Engineer: The target is a MerR family transcriptional regulator from Rhodocyclales: MTSLPTYGFDELCALVELPARTVRYYIQMGLVDRPDGLNRGAKYTTRHVEQLLSIVKWQGAGLSLERIRELLYGNVETVPPKRQVPGSIEVWSRLLVASGIELNVEAGASGLSPEELRTFFTKVLGAYQEAKNIKGEGSGDE

The starting minibinder is: HPLPGETELERSWRRLSNLLGAMNRDLLEEMARSPSPDVARRMERLGRIKAKIAERDKEAFAAQ

Computed backbone of the complex, before any changes:
């Protein structure tokens, strides 16, 4: 007889030290899989424990539930279609380098803080000027 | 990825064990970098969770 460990709902909550309302909320939001079986005898596995503890880990690191959802589903979707929840705000910086040349950087996706982005852009501007000066050889100035 | 010959049960336990280890390493690093009562409480909570998992599933591990 194969014995796969399963937990009742109250046992699961006690195991991971989360309030029942919190665990139900995570299931409702799709952050944690629904249990096997119907209401009376819902069974949870080590997969559910793993999901709940992953949420605990990432919330302790300061991540939002939306970001945590991305981490839980992340690898499987390498193509990022961001046609998202209505009311979501995407923030893009459009940085003008020169006429016809711009950088578009999505906040949060670049891995750069606002200060780091400013520093990076300053260096891009410098590189652009250097490239222009190569073509603008000394024009006979003094 | 699954190890060769690994059952789904064994894979599930290995993943949970790896997660608990990662959580412990993260908290130890945070305590070393910026000790606080909050980090200490989270370490104690993790310790309790690990102990409960080990006790509750001792029979499954012993059958391995």
């Amino acid at each position: 007889m194969t014995s796969l460990p399963t937990y009742g709902f109250d046992e699961l909550c006690a195991l991971v030290e989360l309030p029942a309302r919190t665990v139900r909320y995570y299931i409702q939001m799709g952050l944690v899989d629904r249990p096997d079986g119907l209401n009376r005898g819902a069974k949870y596995t080590t997969r559910h424990v793993e999901q709940l503890l992953s949420i605990v880990k990432w919330q302790g690191a300061g991540l939002s539930l939306e970001r945590i959802r991305e981490l839980l589903y992340g690898n499987v979707e390498t193509v990022p279609p961001k046609r998202q929840v209505p009311g979501s705000i995407e923030v893009w910086s459009r940085l003008l380098v020169a006429s016809g040349i711009e950088l578009n950087v999505e906040a949060g996706a670049s891995g750069l803080s606002p200060e780091e982005l400013r520093t990076f852009f300053t260096k891009v501007l410098g590189a652009y000027q250097e490239a222009k000066n190569i073509k603008g050889e000394g024009s006979g100035d003094e | 990825h699954p190890l060769p010959g690994e059952t789904e049960l064994e894979r599930s336990w290995r993943r949970l064990s790896n997660l608990l280890g990662a959580m412990n390493r993260d908290l130890l690093e945070e305590m070393a970098r910026s000790p606080s009562p909050d980090v200490a409480r989270r370490m104690e909570r993790l310790g309790r969770i690990k102990a409960k998992i080990a006790e509750r599933d001792k029979e499954a591990f012993a059958a391995q």

Analyst: All structures and binding outcomes here are computed predictions, not measurements.

Engineer: The first step is A22D/D57F. Binder A22, in helix 1, grazes target K57, while D57, in helix 2, hydrogen-bonds to target Y7. What is predicted for complex formation?

Analyst: It is strongly favoured, making this the current lead. F57 packs on target P5, and D22 still only grazes target K57. An acid near lysine or a ring against proline could help, but neither is isolated.

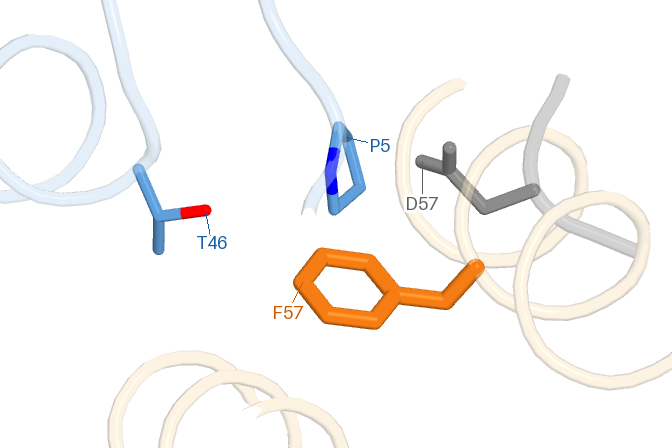
D57F beside target P5 and T46, with the old side chain gray, the new one orange and target residues blue. Here and below, any dashes link polar atoms that lie close in one sampled model; the text counts only contacts that most of the models share.

Engineer: In R15L/R42L, R15 starts with a salt bridge to target E50, and R42 brushes target G60. Is predicted binding better?

Analyst: No, much worse. The pose shifts, and both leucines make only glancing contact. Losing the charge pair may contribute.

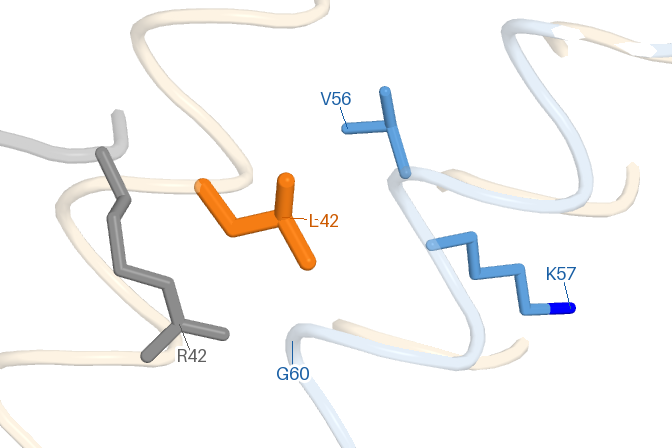
R42L with target V56, K57 and G60.

Engineer: For D22N/K52F, D22 lies near target K57, while K52 bonds to target E17 and the A14 backbone. How does predicted affinity change?

Analyst: It falls sharply, and the pose moves. N22 stays peripheral. F52 packs on target Y7, E11 and L15, which probably cannot compensate for lysine's polar bonds.

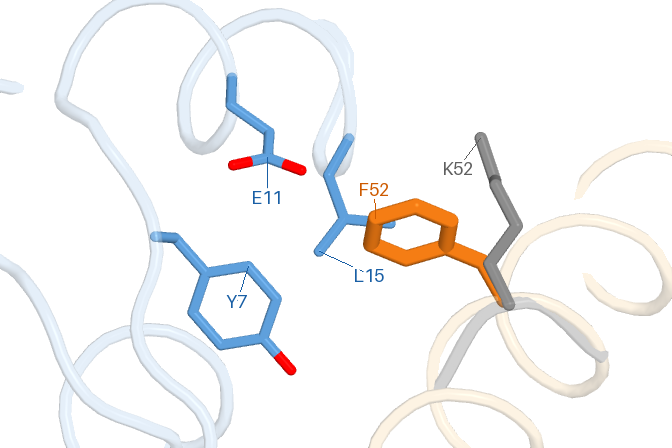
K52F with target Y7, E11 and L15.

Engineer: Next is R14K/I49S. R14 has no steady contact, and I49 rests on target V16 and E17. What is expected for complex formation?

Analyst: It should be essentially unaffected. S49 hydrogen-bonds to the backbone of target L15, perhaps offsetting the lost packing.

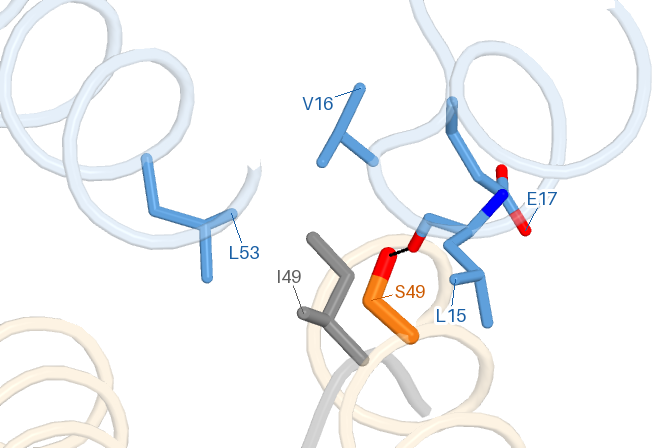
I49S with target L15, V16, E17 and L53.

Engineer: Take L16T/R56F. L16 packs on target T46, V49 and E50; R56 bonds to target E11 and the T6 backbone. Does modelled binding improve?

Analyst: No, it is far worse, with a shifted pose. T16 hardly reaches the target, and F56 trades polar bonds for packing on target P5, Y7 and T46. Either loss could be responsible.

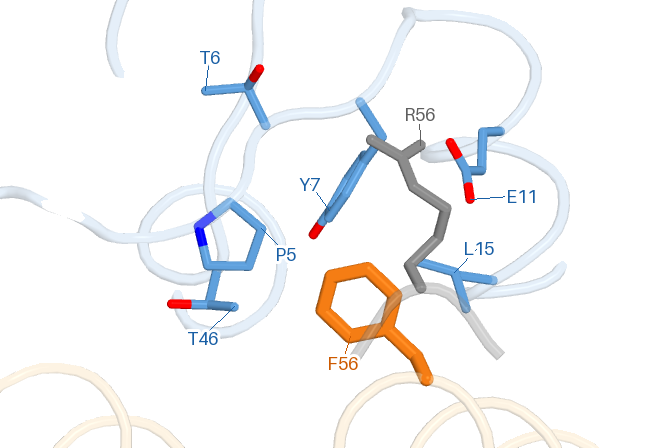
R56F with target P5, T6, Y7, E11, L15 and T46.

Engineer: With L19F/R42A, L19 begins against target E50 and L53, and R42 skims target G60. Where does predicted affinity go?

Analyst: Steeply down. F19 keeps the same neighbours and A42 loses touch, which explains little. The ring may fit poorly, though both steps replacing R42 fare badly.

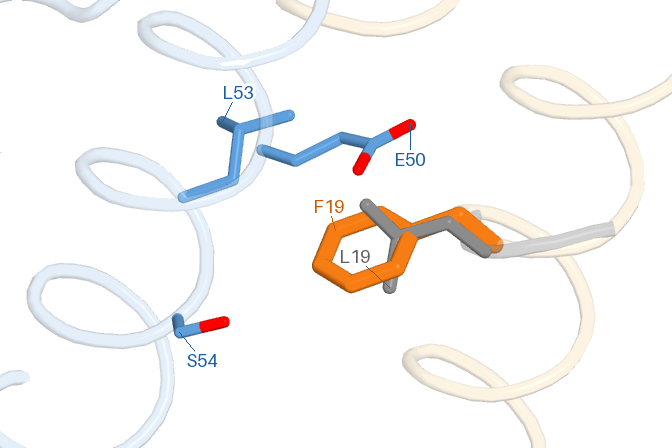
L19F with target E50, L53 and S54.

Engineer: In D26N/F57G, D26 is just within reach of target K57, and F57 sits on target P5. What is the forecast for complex formation?

Analyst: Little change. G57 makes no lasting contact, but binder W13 now packs on target P5 and T46. The phenylalanine seems dispensable, possibly because tryptophan covers for it.

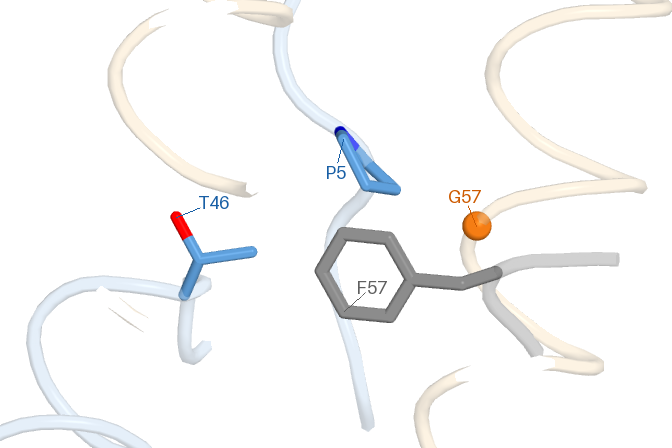
F57G with target P5 and T46.

Engineer: Consider N18T/M23E. N18 has no regular partner, while M23 packs on target L53, V56 and K57. Is binding predicted to be better?

Analyst: No, worse. T18 stays free, and E23 retains only target K57. Reduced hydrophobic contact is a tentative explanation, since the substitutions come together.

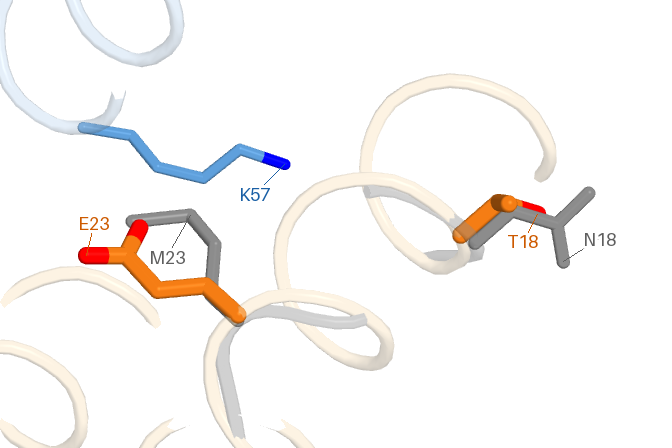
M23E and N18T with target K57.

Engineer: For L3F/K52R, loop residue L3 brushes target R83, and K52 pairs with target E17. Describe the predicted affinity.

Analyst: It holds about steady. F3 has no stable contact. R52 loses the backbone bond to target A14 but keeps the salt bridge, suggesting that positive charge matters more.

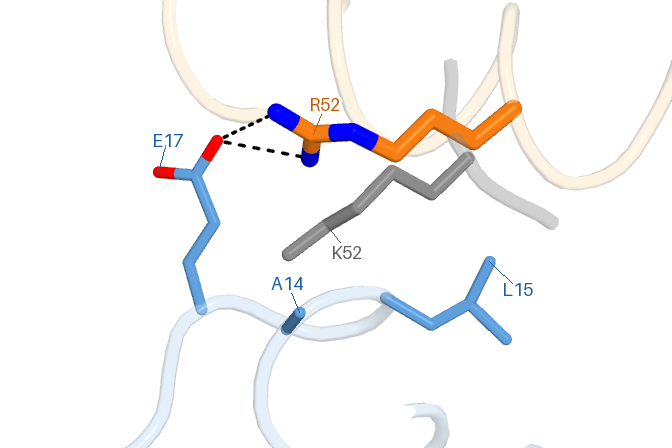
K52R with target A14, L15 and E17.

Engineer: Now L9E/R15V. L9 packs on target L4, and R15 pairs with target E50. Predict the effect on complex formation.

Analyst: It is predicted to be strongly disfavoured. Both neighbours remain, but E9 puts charge against leucine and V15 cannot form a salt bridge. Both steps removing R15 do badly, although neither isolates it.

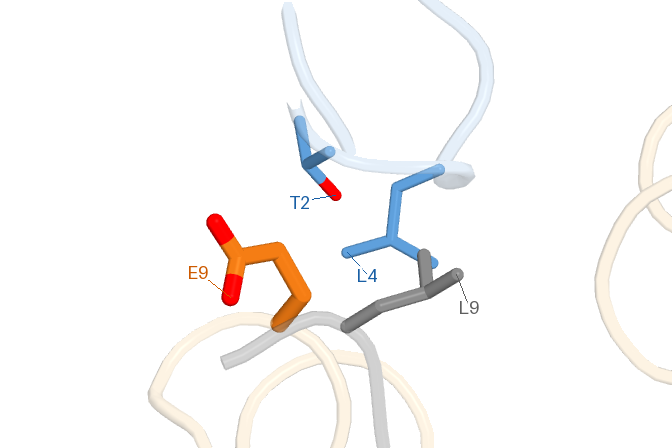
L9E with target T2 and L4.

Engineer: In L20A/R45Y, L20 lightly touches target L53, and R45 hydrogen-bonds to the backbone of target V16 and E17. Is expected binding better?

Analyst: No, far worse. A20 loses contact, while Y45 packs on both backbone partners but bonds only to V16. Lost leucine bulk or an awkward ring could be the cause.

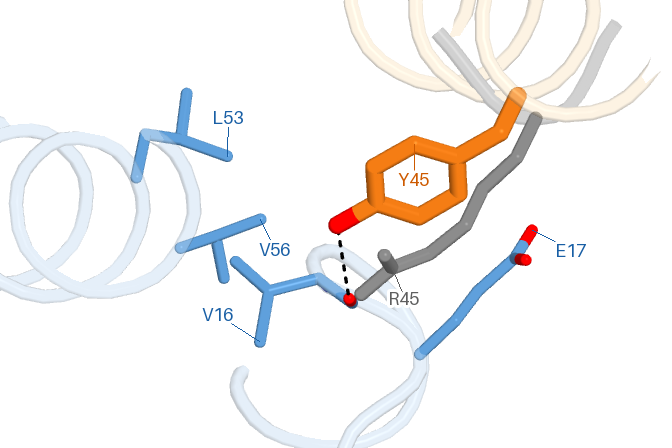
R45Y with target V16, E17, L53 and V56.

Engineer: With R48K/A60E, R48 starts salt-bridged to target E17, and A60 lies on target P5. What happens to predicted affinity?

Analyst: It falls. E60 adds a hydrogen bond to target S3, but K48 scarcely reaches target E17, perhaps because lysine is shorter.

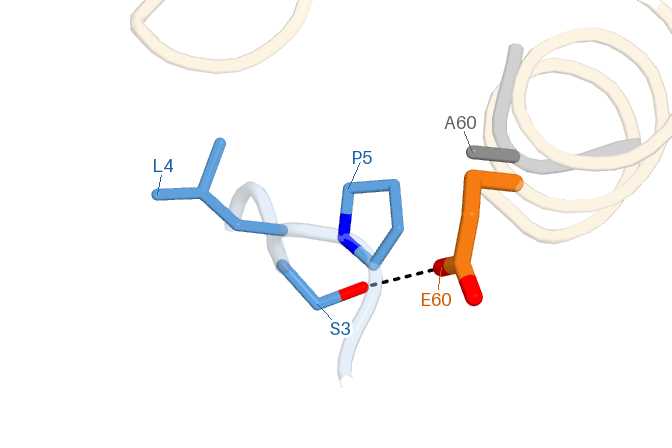
A60E with target S3, L4 and P5.

Engineer: Next, M23E/R45E. M23 covers target L53, V56 and K57, and R45 bonds to the target backbone at V16 and E17. What is predicted for complex formation?

Analyst: It is roughly unaffected, though E23 touches only target K57 and E45 sits near like-charged target E17. The contacts don't explain this tolerance, and it weakens the case against M23E in the earlier step.

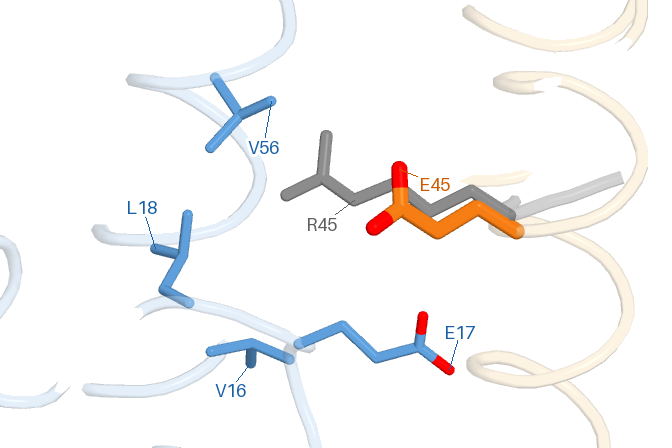
R45E with target V16, E17, L18 and V56.

Engineer: In R45E/I49L, both original residues contact target V16 and E17. Is modelled binding better?

Analyst: No, much worse. L49 moves onto target L15 and L53, E45 remains near target E17, and binder R48 and K52 lose their salt bridges to it. Since R45E was tolerated before, I49L or the combination probably disrupts this cluster.

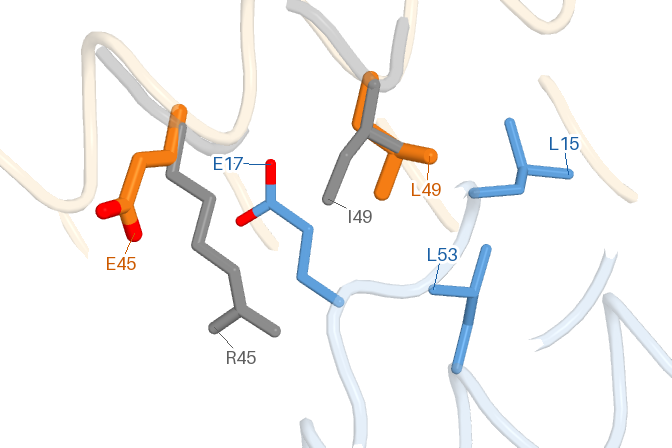
I49L and R45E with target L15, E17 and L53.

Engineer: Take R25Q/K50Y. Neither R25, in helix 1, nor K50, in helix 2, has a steady target contact. How does predicted affinity respond?

Analyst: It rises, and this becomes the current lead. In a shifted pose, Q25 packs on target R83 and Y50 on target P114. Binder R15 gains a salt bridge to target E77, and D22 one to target K57. Removing positive charge near arginine or laying a ring on proline may help; the credit can't be divided.

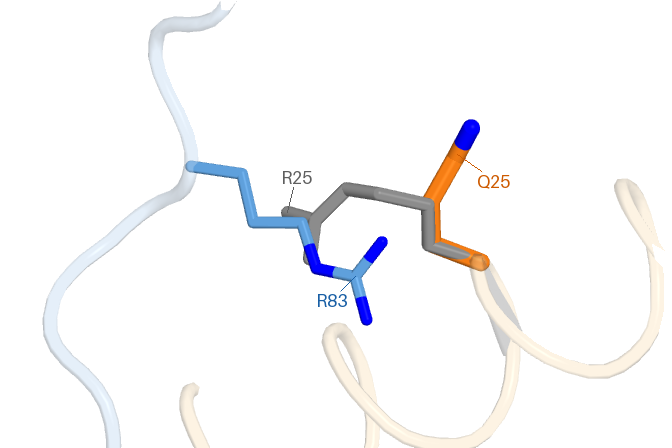
R25Q with target R83.

Engineer: For K58E/A60V, K58 grazes target E116, and A60 rests on target P5. What is expected for complex formation?

Analyst: About no change. E58 loses contact, while V60 spreads over target S3, L4 and P5. Extra packing at this edge apparently adds little.

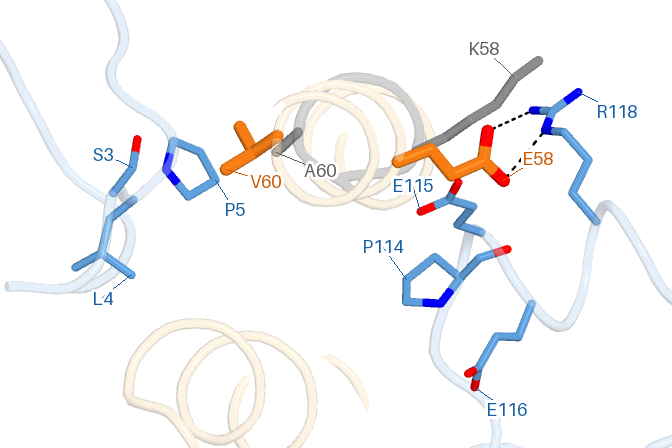
A60V and K58E with target S3, L4, P5, P114, E115, E116 and R118.

Engineer: In L9F/L19I, L9 packs on target L4 and L19 on target L53. Is predicted binding better?

Analyst: No, worse. F9 adds target T2 and I19 adds target E50, but the pose shifts, taking binder R15 off target E77 and V79, and D22 off target P80. Those losses may outweigh the gains.

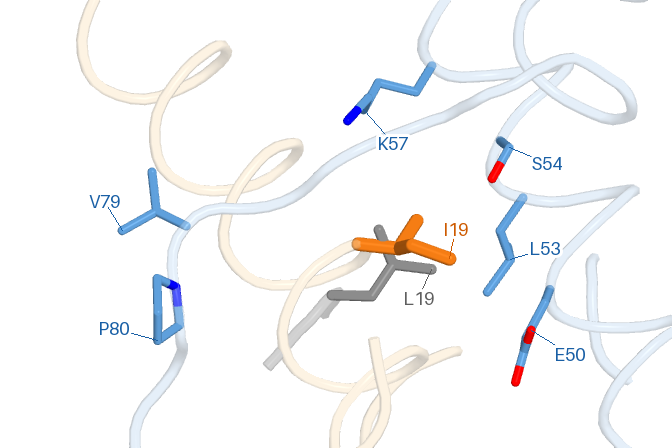
L19I with target E50, L53, S54, K57, V79 and P80.

Engineer: Which design is best overall?

Analyst: The one carrying A22D/R25Q/K50Y/D57F, predicted to bind far better than the start, with a confidently modelled interface: HPLPGETELERSWRRLSNLLGDMNQDLLEEMARSPSPDVARRMERLGRIYAKIAERFKEAFAAQ

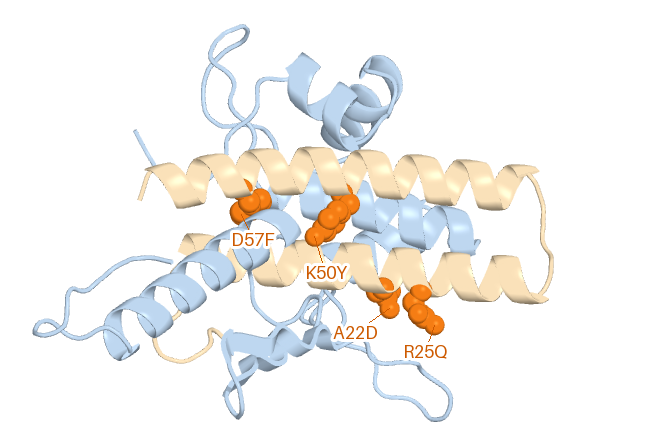
The final complex, with the target pale blue, the binder pale orange and side chains differing from the start as orange spheres.

Engineer: What does this target want from a binder?

Analyst: The predictions favour a hydrophobic centre edged with complementary charges, though paired substitutions leave individual roles uncertain. In binder helix 1, that means leucines at 9, 16, 19 and 20 against target L4, V49 and L53, and R15 reaching target E50 and E77. Acids at 22, 26 and 29, alongside neutral Q25, face target R83, with D22 also pairing with target K57.

In helix 2, they favour R48 and lysine or arginine at 52 for target E17, R56 for target E11, and Y50 against target P114. Position 49 accepts isoleucine or serine, and positions 23, 45 and 57 tolerate change in some combinations.

They argue against hydrophobic replacements for R15, R42, K52 or R56, against shrinking or reshaping those leucines, and against pairing R45E with I49L.